Shaping a nanobody against a DUF6876 family protein

The target is a DUF6876 family protein from Weeksellaceae, and the sequence shown may be a single domain of it. The binder is a 125-residue nanobody. All structures and binding effects described here are computed, not measured.

Target sequence: MTIHLTTTLHHFLQCNHAFWIAEFILLMQSKPEVIAEPFQVWKFLRLPNSLFQIKLEDGNRNIIIIHHKHWEVPSIYECEIWFENNVLYLPHER

Starting nanobody: QVQLVESGGGSVQAGGSLRLSCVASGDTFSINAMGWFRQAPGKEREGVAALLRHFGRSYYADSVKGRFTVSLDNAKNTVYLQMNSLKPEDTALYYCAADTSHTLSVLTAEGYEYWGQGTQVTVSA

Predicted complex (target, then binder):
Amino acid sequence: MTIHLTTTLHHFLQCNHAFWIAEFILLMQSKPEVIAEPFQVWKFLRLPNSLFQIKLEDGNRNIIIIHHKHWEVPSIYECEIWFENNVLYLPHER
Amino acid sequence: QVQLVESGGGSVQAGGSLRLSCVASGDTFSINAMGWFRQAPGKEREGVAALLRHFGRSYYADSVKGRFTVSLDNAKNTVYLQMNSLKPEDTALYYCAADTSHTLSVLTAEGYEYWGQGTQVTVSA
Repeated sequence: MTIHLTTTLHHFLQCNHAFWIAEFILLMQSKPEVIAEPFQVWKFLRLPNSLFQIKLEDGNRNIIIIHHKHWEVPSIYECEIWFENNVLYLPHER
Repeated sequence: QVQLVESGGGSVQAGGSLRLSCVASGDTFSINAMGWFRQAPGKEREGVAALLRHFGRSYYADSVKGRFTVSLDNAKNTVYLQMNSLKPEDTALYYCAADTSHTLSVLTAEGYEYWGQGTQVTVSA
């Protein structure tokens, strides 16, 4: 399986030491409820104690999955990333 | 630029084991994933095993699951392939590869920009 990152998203993730976000989204495509969504809205929110809340929504604000992940990455507090047609990109790139 | 150097290939009898190593040097901080590919004569190159750098999650071709184990030593920039219960059909030239592009691929050659020279693995019946 191959996913593509826009140049803007790639730069953003690398600059923020946050490439694990792209790896996480790729891993989650193995779940039937995730890969079934043609347009995916991924929301990452940093919580206390290096915990991240990760939500997948469809384009209509329906929550598909909520996941929590510990990650020692101090540079990102929150972000939103869109996925469709095997391309990851930031919302403003649409 | 990234340089990749494989080692550990050779000849073994079926049922035997080999451990391949691949050392990465140069701009290794840009590496997103590392993987092992193989090519038998007259066949297309195929993905064998791969690791995501940050999660360390392993991926395997169905033909090698349970027999091969990929691992990564980030401190040494070295990826390993432990090959157990080898079969004659595992005979191939084995390549190490690094993904540094704007793609994230695990078992497909697309997105892997840097390749080693290959190390031959020969499994006799």

Numbering runs sequentially along each chain, without an antibody scheme. The site combines the target's N-terminal strand with a helical face bearing Phe19, Trp20, Glu23, Phe24, Leu26 and Leu27, flanked by Lys69 and Trp71. The nanobody's CDR2 loop lies against this face. Its CDR3 pairs backbone to backbone with the target's Ile3 and Leu5, and rests the side chain of Leu104 between strand and helix. Each round makes two substitutions in the parent sequence, the best design so far, and is judged against it.

Round 1 changes phenylalanine 55 to leucine and arginine 57 to serine, both in CDR2, for a large predicted gain. Leu55 keeps the packing against the target's Trp20, Phe24 and Trp71 and the backbone hydrogen bond to Glu23, trading contact with Leu27 and Lys69 for packing on Glu23. Ser57 only grazes Leu27, where arginine rested. Removing a long, charged side chain from a hydrophobic patch may help, but neither substitution can be credited alone. Both enter the parent sequence.

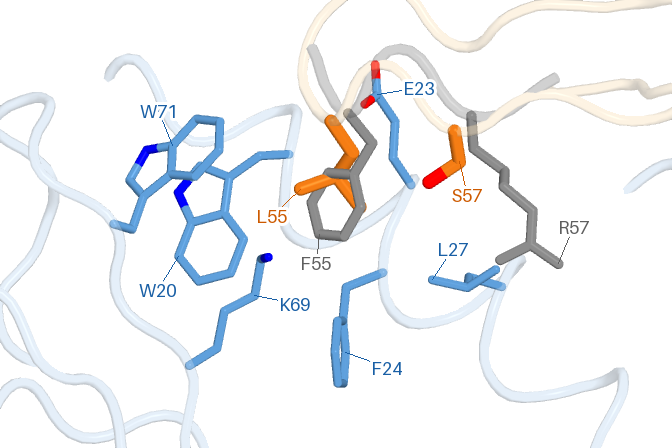
Leu55 and Ser57 (orange) replace the old side chains (gray) near target Trp20, Phe24, Leu27 and Trp71 (blue). Throughout, dashed lines are the polar contacts of just the one model drawn; the text counts only contacts that most of the models share.

In round 2, leucine 52 to valine in CDR2 and histidine 102 to tryptophan in CDR3 are computed to be strongly unfavorable. No reliable complex emerges. Leu52 lay on the target's Glu23 and Leu26, while His102 hydrogen-bonded to its His10. Valine may be too short and tryptophan too bulky to do the same.

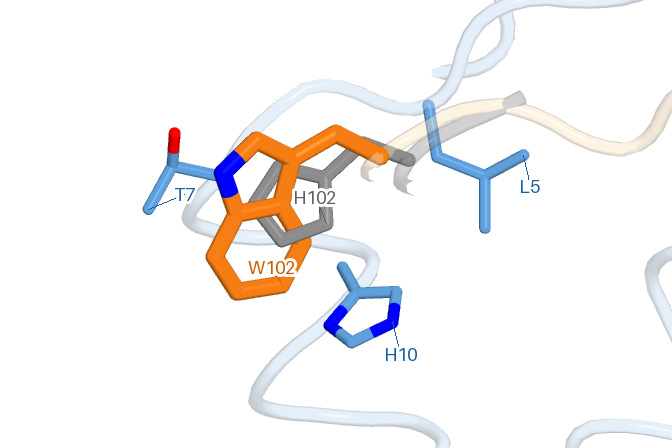
Histidine 102 to tryptophan, with target Leu5, Thr7 and His10.

Round 3 pairs leucine 55 to asparagine with threonine 108 to leucine in CDR3, and comes out far behind in the prediction, with no dependable pose. Each plausibly mismatches its surroundings: asparagine brings a polar amide to the target's aromatic cluster, and leucine lacks the hydroxyl for a side-chain hydrogen bond to its Thr2.

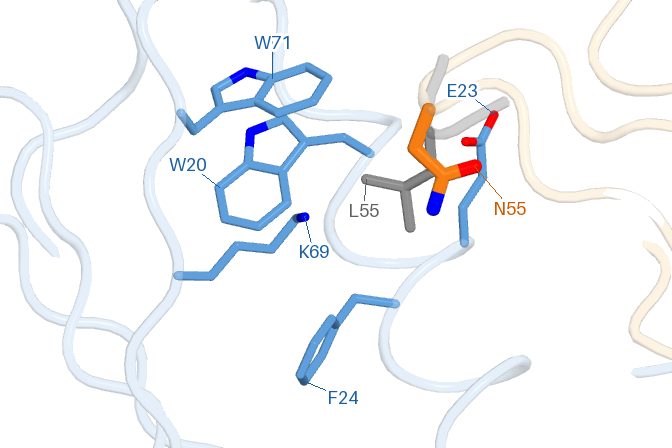
Leucine 55 to asparagine, laid onto the parent pose, with target Trp20, Phe24 and Trp71.

Leucine 52 to tyrosine and, in CDR3, valine 106 to leucine make round 4 a better predicted binder. Tyr52 adds the target's Leu27 to the contacts with Glu23 and Leu26. Leu106 retains valine's backbone pairing with Met1 and now reaches Leu26, Leu27 and Ser30. Elsewhere, the binder's Tyr59 settles on Leu27 and Ser30 and its Thr108 bonds to the Met1 backbone, though its His54 loses a side-chain hydrogen bond to Glu23. Fuller burial of the target's two leucines is a likely explanation. Both substitutions are carried forward.

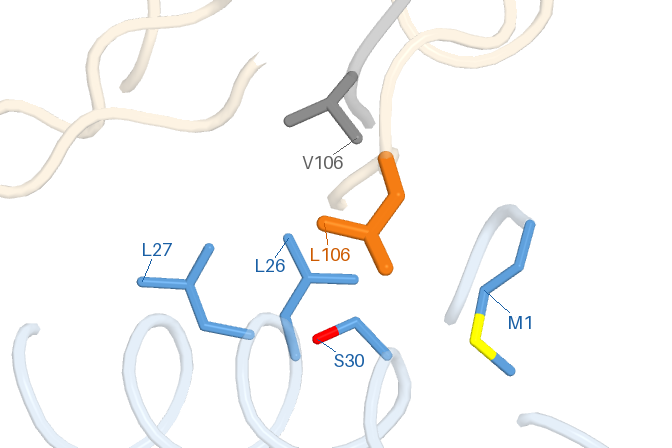
Valine 106 to leucine, with target Met1, Leu26, Leu27 and Ser30.

Round 5 tries arginine 53 to glycine in CDR2 and leucine 104 to isoleucine, and is predicted to be severely damaging. The model finds no trustworthy pose. Arg53 only skims the target, whereas Leu104 fits among its Ile3, Phe19, Ala22, Glu23 and Leu26. Isoleucine branches closer to the backbone and may not suit that hollow, though glycine could also loosen CDR2.

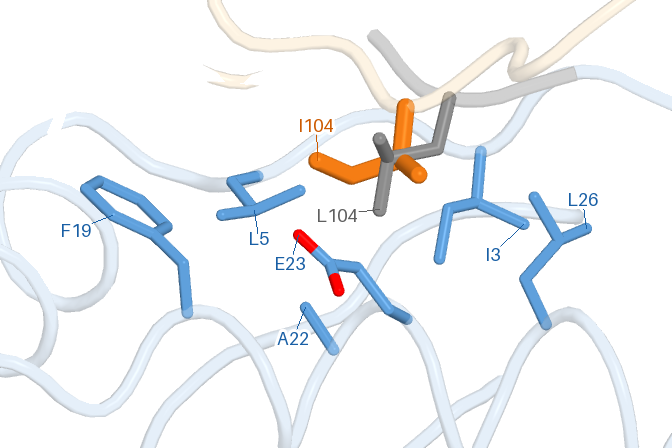
Leucine 104 to isoleucine, with target Ile3, Phe19, Ala22 and Leu26.

With histidine 54 to serine in CDR2 and leucine 106 to tyrosine, round 6 gives a large predicted loss and no credible complex. Serine is probably too small to cover the target's Phe19, Trp20 and Glu23 as histidine does, and tyrosine may overfill the space beside Leu26 and Leu27.

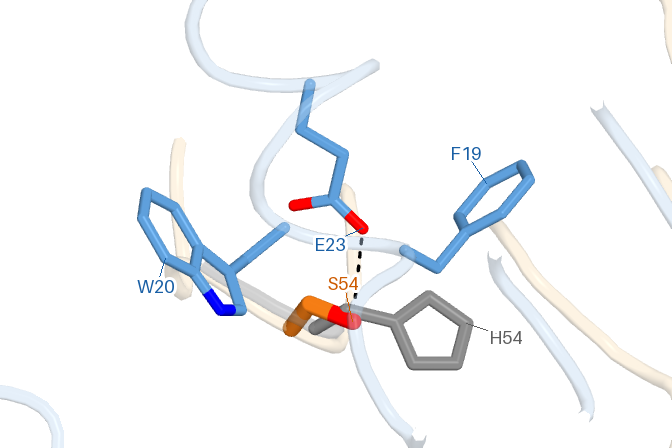
Histidine 54 to serine, with target Phe19, Trp20 and Glu23.

Round 7 substitutes tyrosine 52 to threonine and, in CDR3, threonine 103 to alanine, yielding a poorer predicted binder. Thr52 hydrogen-bonds to the target's Glu23 but leaves Leu26 and Leu27, and Ala103 keeps His4 but loses Thr2. The binder's Leu106 also slips off Leu27. New polar bonds, including one from His54 to Glu23, apparently fail to repay the lost packing.

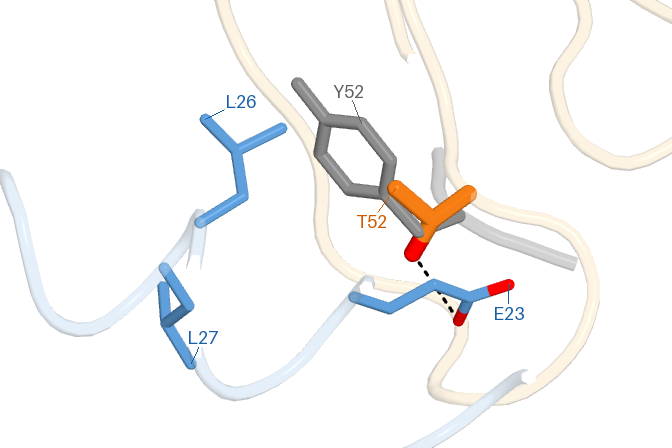
Tyrosine 52 to threonine, with target Glu23, Leu26 and Leu27.

In round 8, asparagine 32 to tyrosine in CDR1 and arginine 53 to histidine come out behind in the prediction. Tyr32 stays on the target's Phe19 and adds a hydrogen bond to Gln14, while His53, like arginine, scarcely meets Glu23. Contacts are gained overall, so they do not explain the result.

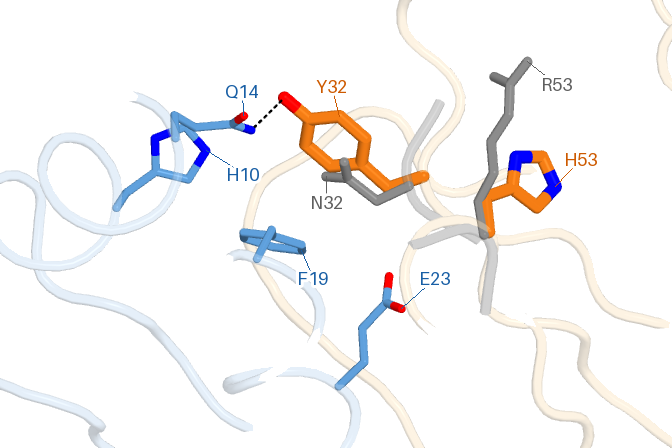
Asparagine 32 to tyrosine and arginine 53 to histidine, with target Gln14, Phe19 and Glu23.

Round 9 combines tyrosine 59 to phenylalanine in CDR2 with leucine 106 to tyrosine, and is computed to be highly unfavorable. Phe59 keeps the target's Leu27 but loses Ser30. Tyr106 packs on Met1 and Leu26 and bonds to the Leu26 backbone, yet gives up the backbone pairing with Met1 and contact with Leu27 and Ser30. The binder's Leu104 also loses Ile3 and Glu23, suggesting that the larger ring unsettles CDR3.

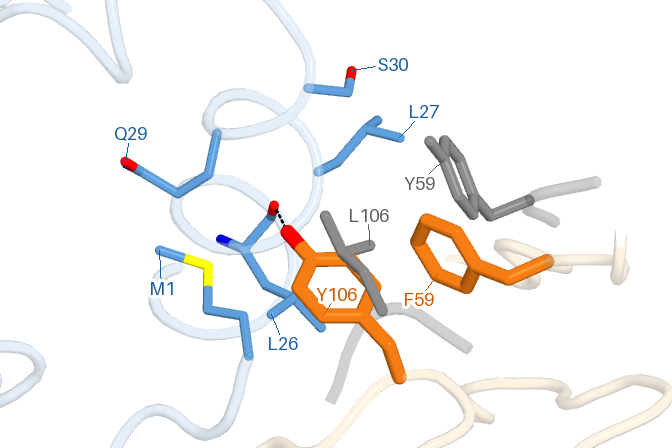
Leucine 106 to tyrosine and tyrosine 59 to phenylalanine, with target Met1, Leu26, Leu27 and Ser30.

Leucine 104 to isoleucine and serine 105 to isoleucine, neighbors in CDR3, bring a steep predicted loss in round 10. No pose is well supported. Ser105 hydrogen-bonds to the target's Thr2, which an isoleucine side chain cannot do. Ile104 has now accompanied two large losses, making it suspect without isolating it.

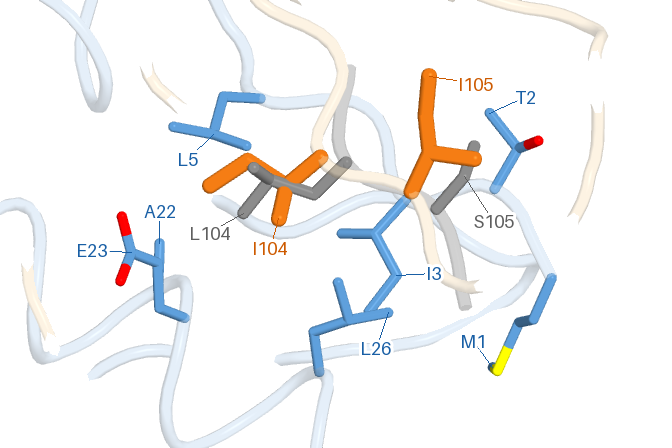
Isoleucines replacing Leu104 and Ser105, with target Thr2, Ile3, Ala22 and Leu26.

Round 11, serine 57 to phenylalanine with serine 105 to glutamine, is a much poorer predicted binder whose placement is unresolved. Phenylalanine may crowd the edge near the target's Leu27. Glutamine can form hydrogen bonds, but is perhaps too long to reproduce serine's bond to Thr2.

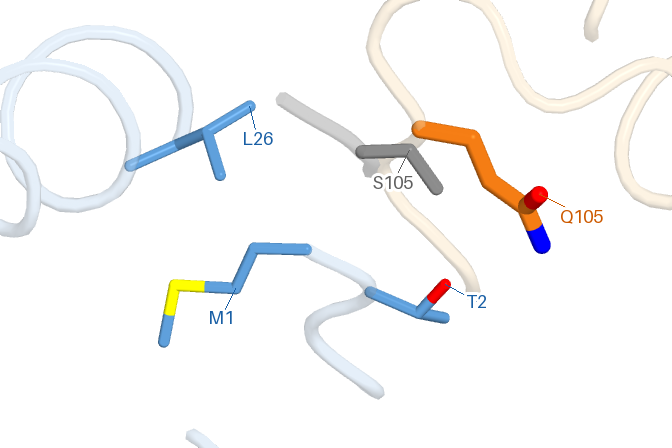
Serine 105 to glutamine, with target Met1, Thr2 and Leu26.

For round 12, leucine 55 to tyrosine and serine 105 to lysine are predicted to be very damaging, leaving no reliable pose. Tyrosine would push a hydroxyl toward the target's Trp20, Phe24, Lys69 and Trp71, all touched by Leu55 in the current parent. Lysine replaces the compact partner of Thr2 with a long, charged chain. Either could be responsible.

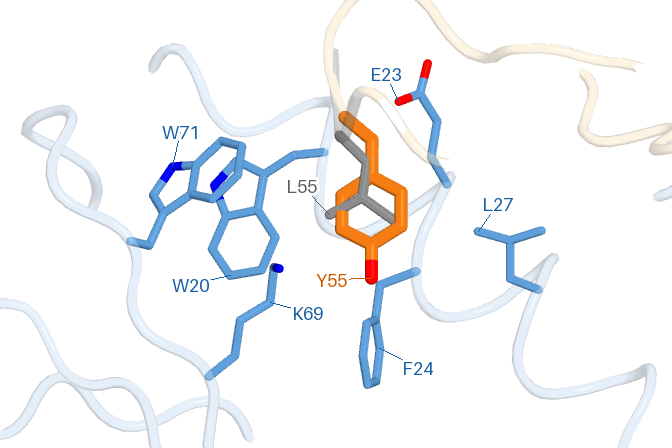
Leucine 55 to tyrosine, laid onto the parent pose, with target Trp20, Phe24, Lys69 and Trp71.

Round 13 joins histidine 54 to serine with leucine 55 to phenylalanine, and comes out behind in the prediction. Ser54 hydrogen-bonds to the target's Glu23 and still touches Trp20, but no longer packs on Phe19 or Glu23. Phe55 keeps leucine's contacts and adds Leu27, so a wider reach does not guarantee a gain. Because a pose survives with Ser54 here, Tyr106 probably contributed to the larger loss in round 6.

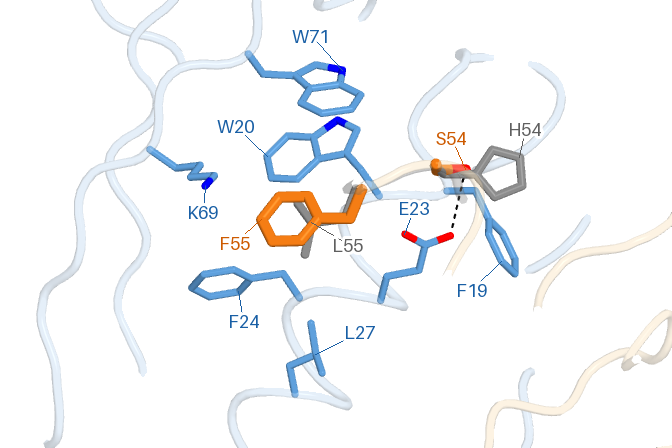
Histidine 54 to serine and leucine 55 to phenylalanine, with target Phe19, Trp20, Glu23 and Leu27.

Serine 105 to glycine and threonine 108 to serine, in round 14, are computed to be sharply unfavorable. The complex cannot be placed with confidence. Both original residues hydrogen-bond to the target's Thr2. Glycine removes one hydroxyl and adds flexibility, while serine keeps the other but lacks threonine's methyl, so the hold on the strand may loosen.

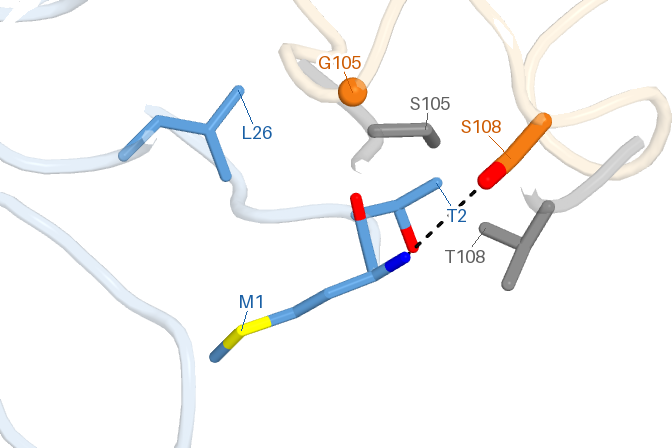
Serine 105 to glycine and threonine 108 to serine, with target Met1, Thr2 and Leu26.

Round 15 changes tyrosine 59 to leucine and leucine 104 to arginine, for a heavy predicted loss. Leu59 retains the target's Leu27 but not Ser30. The pose shifts: Arg104 lies on Met1 and Gln29, outside the hollow, and pairs its backbone with Met1 instead of Ile3. The binder's His102 loses its pairing with Leu5. A largely nonpolar pocket presumably rejects the charge, pulling the strand out of register.

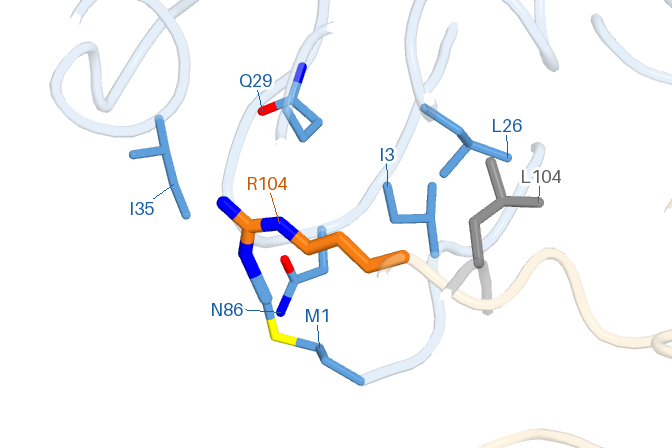
Leucine 104 to arginine, with the old binder laid onto the new pose, near target Met1, Ile3, Leu26 and Gln29.

In round 16, histidine 54 to arginine and threonine 103 to leucine fall far behind in the prediction, without a dependable pose. Arginine might seem to complement the target's Glu23, but may pack less well than a ring on Phe19 and Trp20. Leucine may fit poorly against the polar Thr2 and His4.

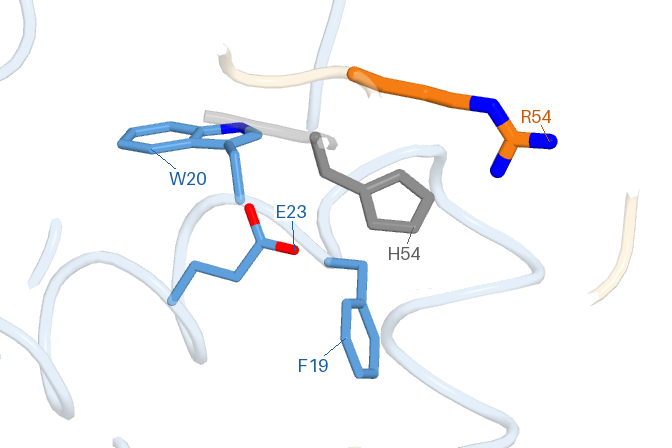
Histidine 54 to arginine, laid onto the parent pose, with target Phe19, Trp20 and Glu23.

Round 17 takes tyrosine 52 to serine and serine 57 to valine, and is predicted to be strongly damaging. No convincing complex forms. Since Ser57 makes little contact, the likelier cause is uncovering the target's Leu26 and Leu27, consistent with the losses accompanying valine and threonine at binder position 52.

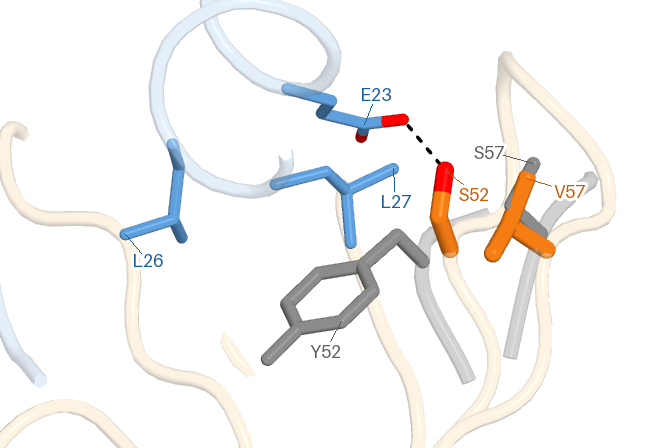
Tyrosine 52 to serine and serine 57 to valine, with target Glu23, Leu26 and Leu27.

Leucine 55 to phenylalanine and serine 105 to histidine make round 18 a far poorer predicted binder, with no settled pose. Phe55 was accommodated at the start and in round 13, so suspicion falls on His105, whose ring may not fit beside the target's Thr2.

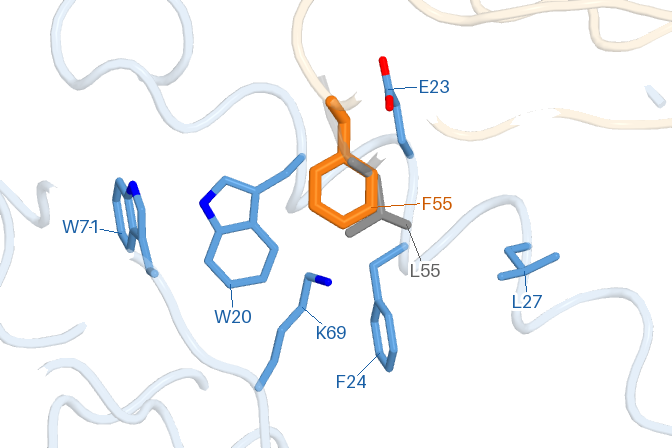
Leucine 55 to phenylalanine, with target Trp20, Phe24, Leu27 and Trp71.

Round 19 makes two CDR3 substitutions, leucine 106 to alanine and glycine 111 to tryptophan, and incurs a large predicted loss. The pose is uncertain. Alanine is unlikely to reach the target's Leu26, Leu27 and Ser30, while tryptophan may clash near Thr2 or distort a loop shape that glycine permits.

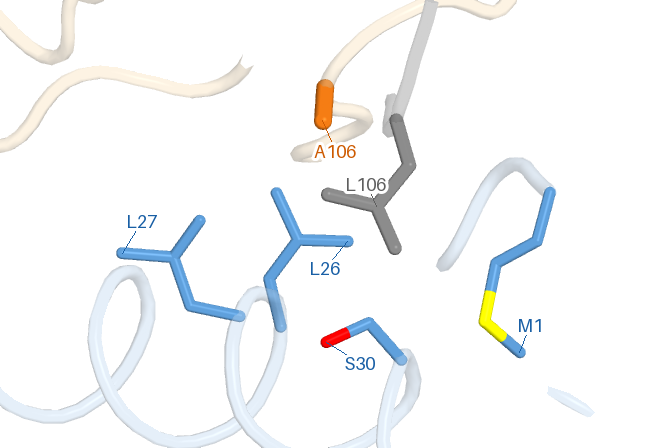
Leucine 106 to alanine, laid onto the parent pose, with target Met1, Leu26, Leu27 and Ser30.

The best design overall is that of round 4, carrying Tyr52, Leu55, Ser57 and Leu106. It is a far better predicted binder than the starting nanobody, with a confidently modelled interface.

Final nanobody: QVQLVESGGGSVQAGGSLRLSCVASGDTFSINAMGWFRQAPGKEREGVAALYRHLGSSYYADSVKGRFTVSLDNAKNTVYLQMNSLKPEDTALYYCAADTSHTLSLLTAEGYEYWGQGTQVTVSA

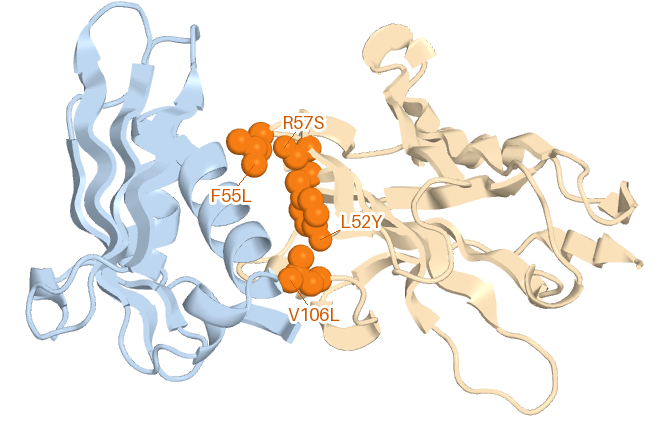
The final complex, with the target pale blue, the binder pale orange and the substituted side chains as orange spheres.

Against this target, the predictions favor a CDR3 whose positions 102, 104 and 106 pair with the target's backbone at Leu5, Ile3 and Met1. They favor leucine at 104 for the hollow and at 106 for the helix, histidine at 102 facing His10, and small hydroxyl-bearing residues at 103, 105 and 108 around Thr2. In CDR2, they favor tyrosines at 52 and 59 over the target's Leu27, histidine at 54 against Phe19 and Trp20, leucine at 55 in the aromatic cluster, and serine at 57.

The predictions disfavor short side chains at binder position 52, polar groups at 55, charge or early branching at 104, tyrosine or alanine at 106, and every tested replacement of Ser105. Since all substitutions came in pairs, these preferences are inferences, but together they suggest keeping the strand in register and the helix leucines covered, without trading that packing for extra hydrogen bonds.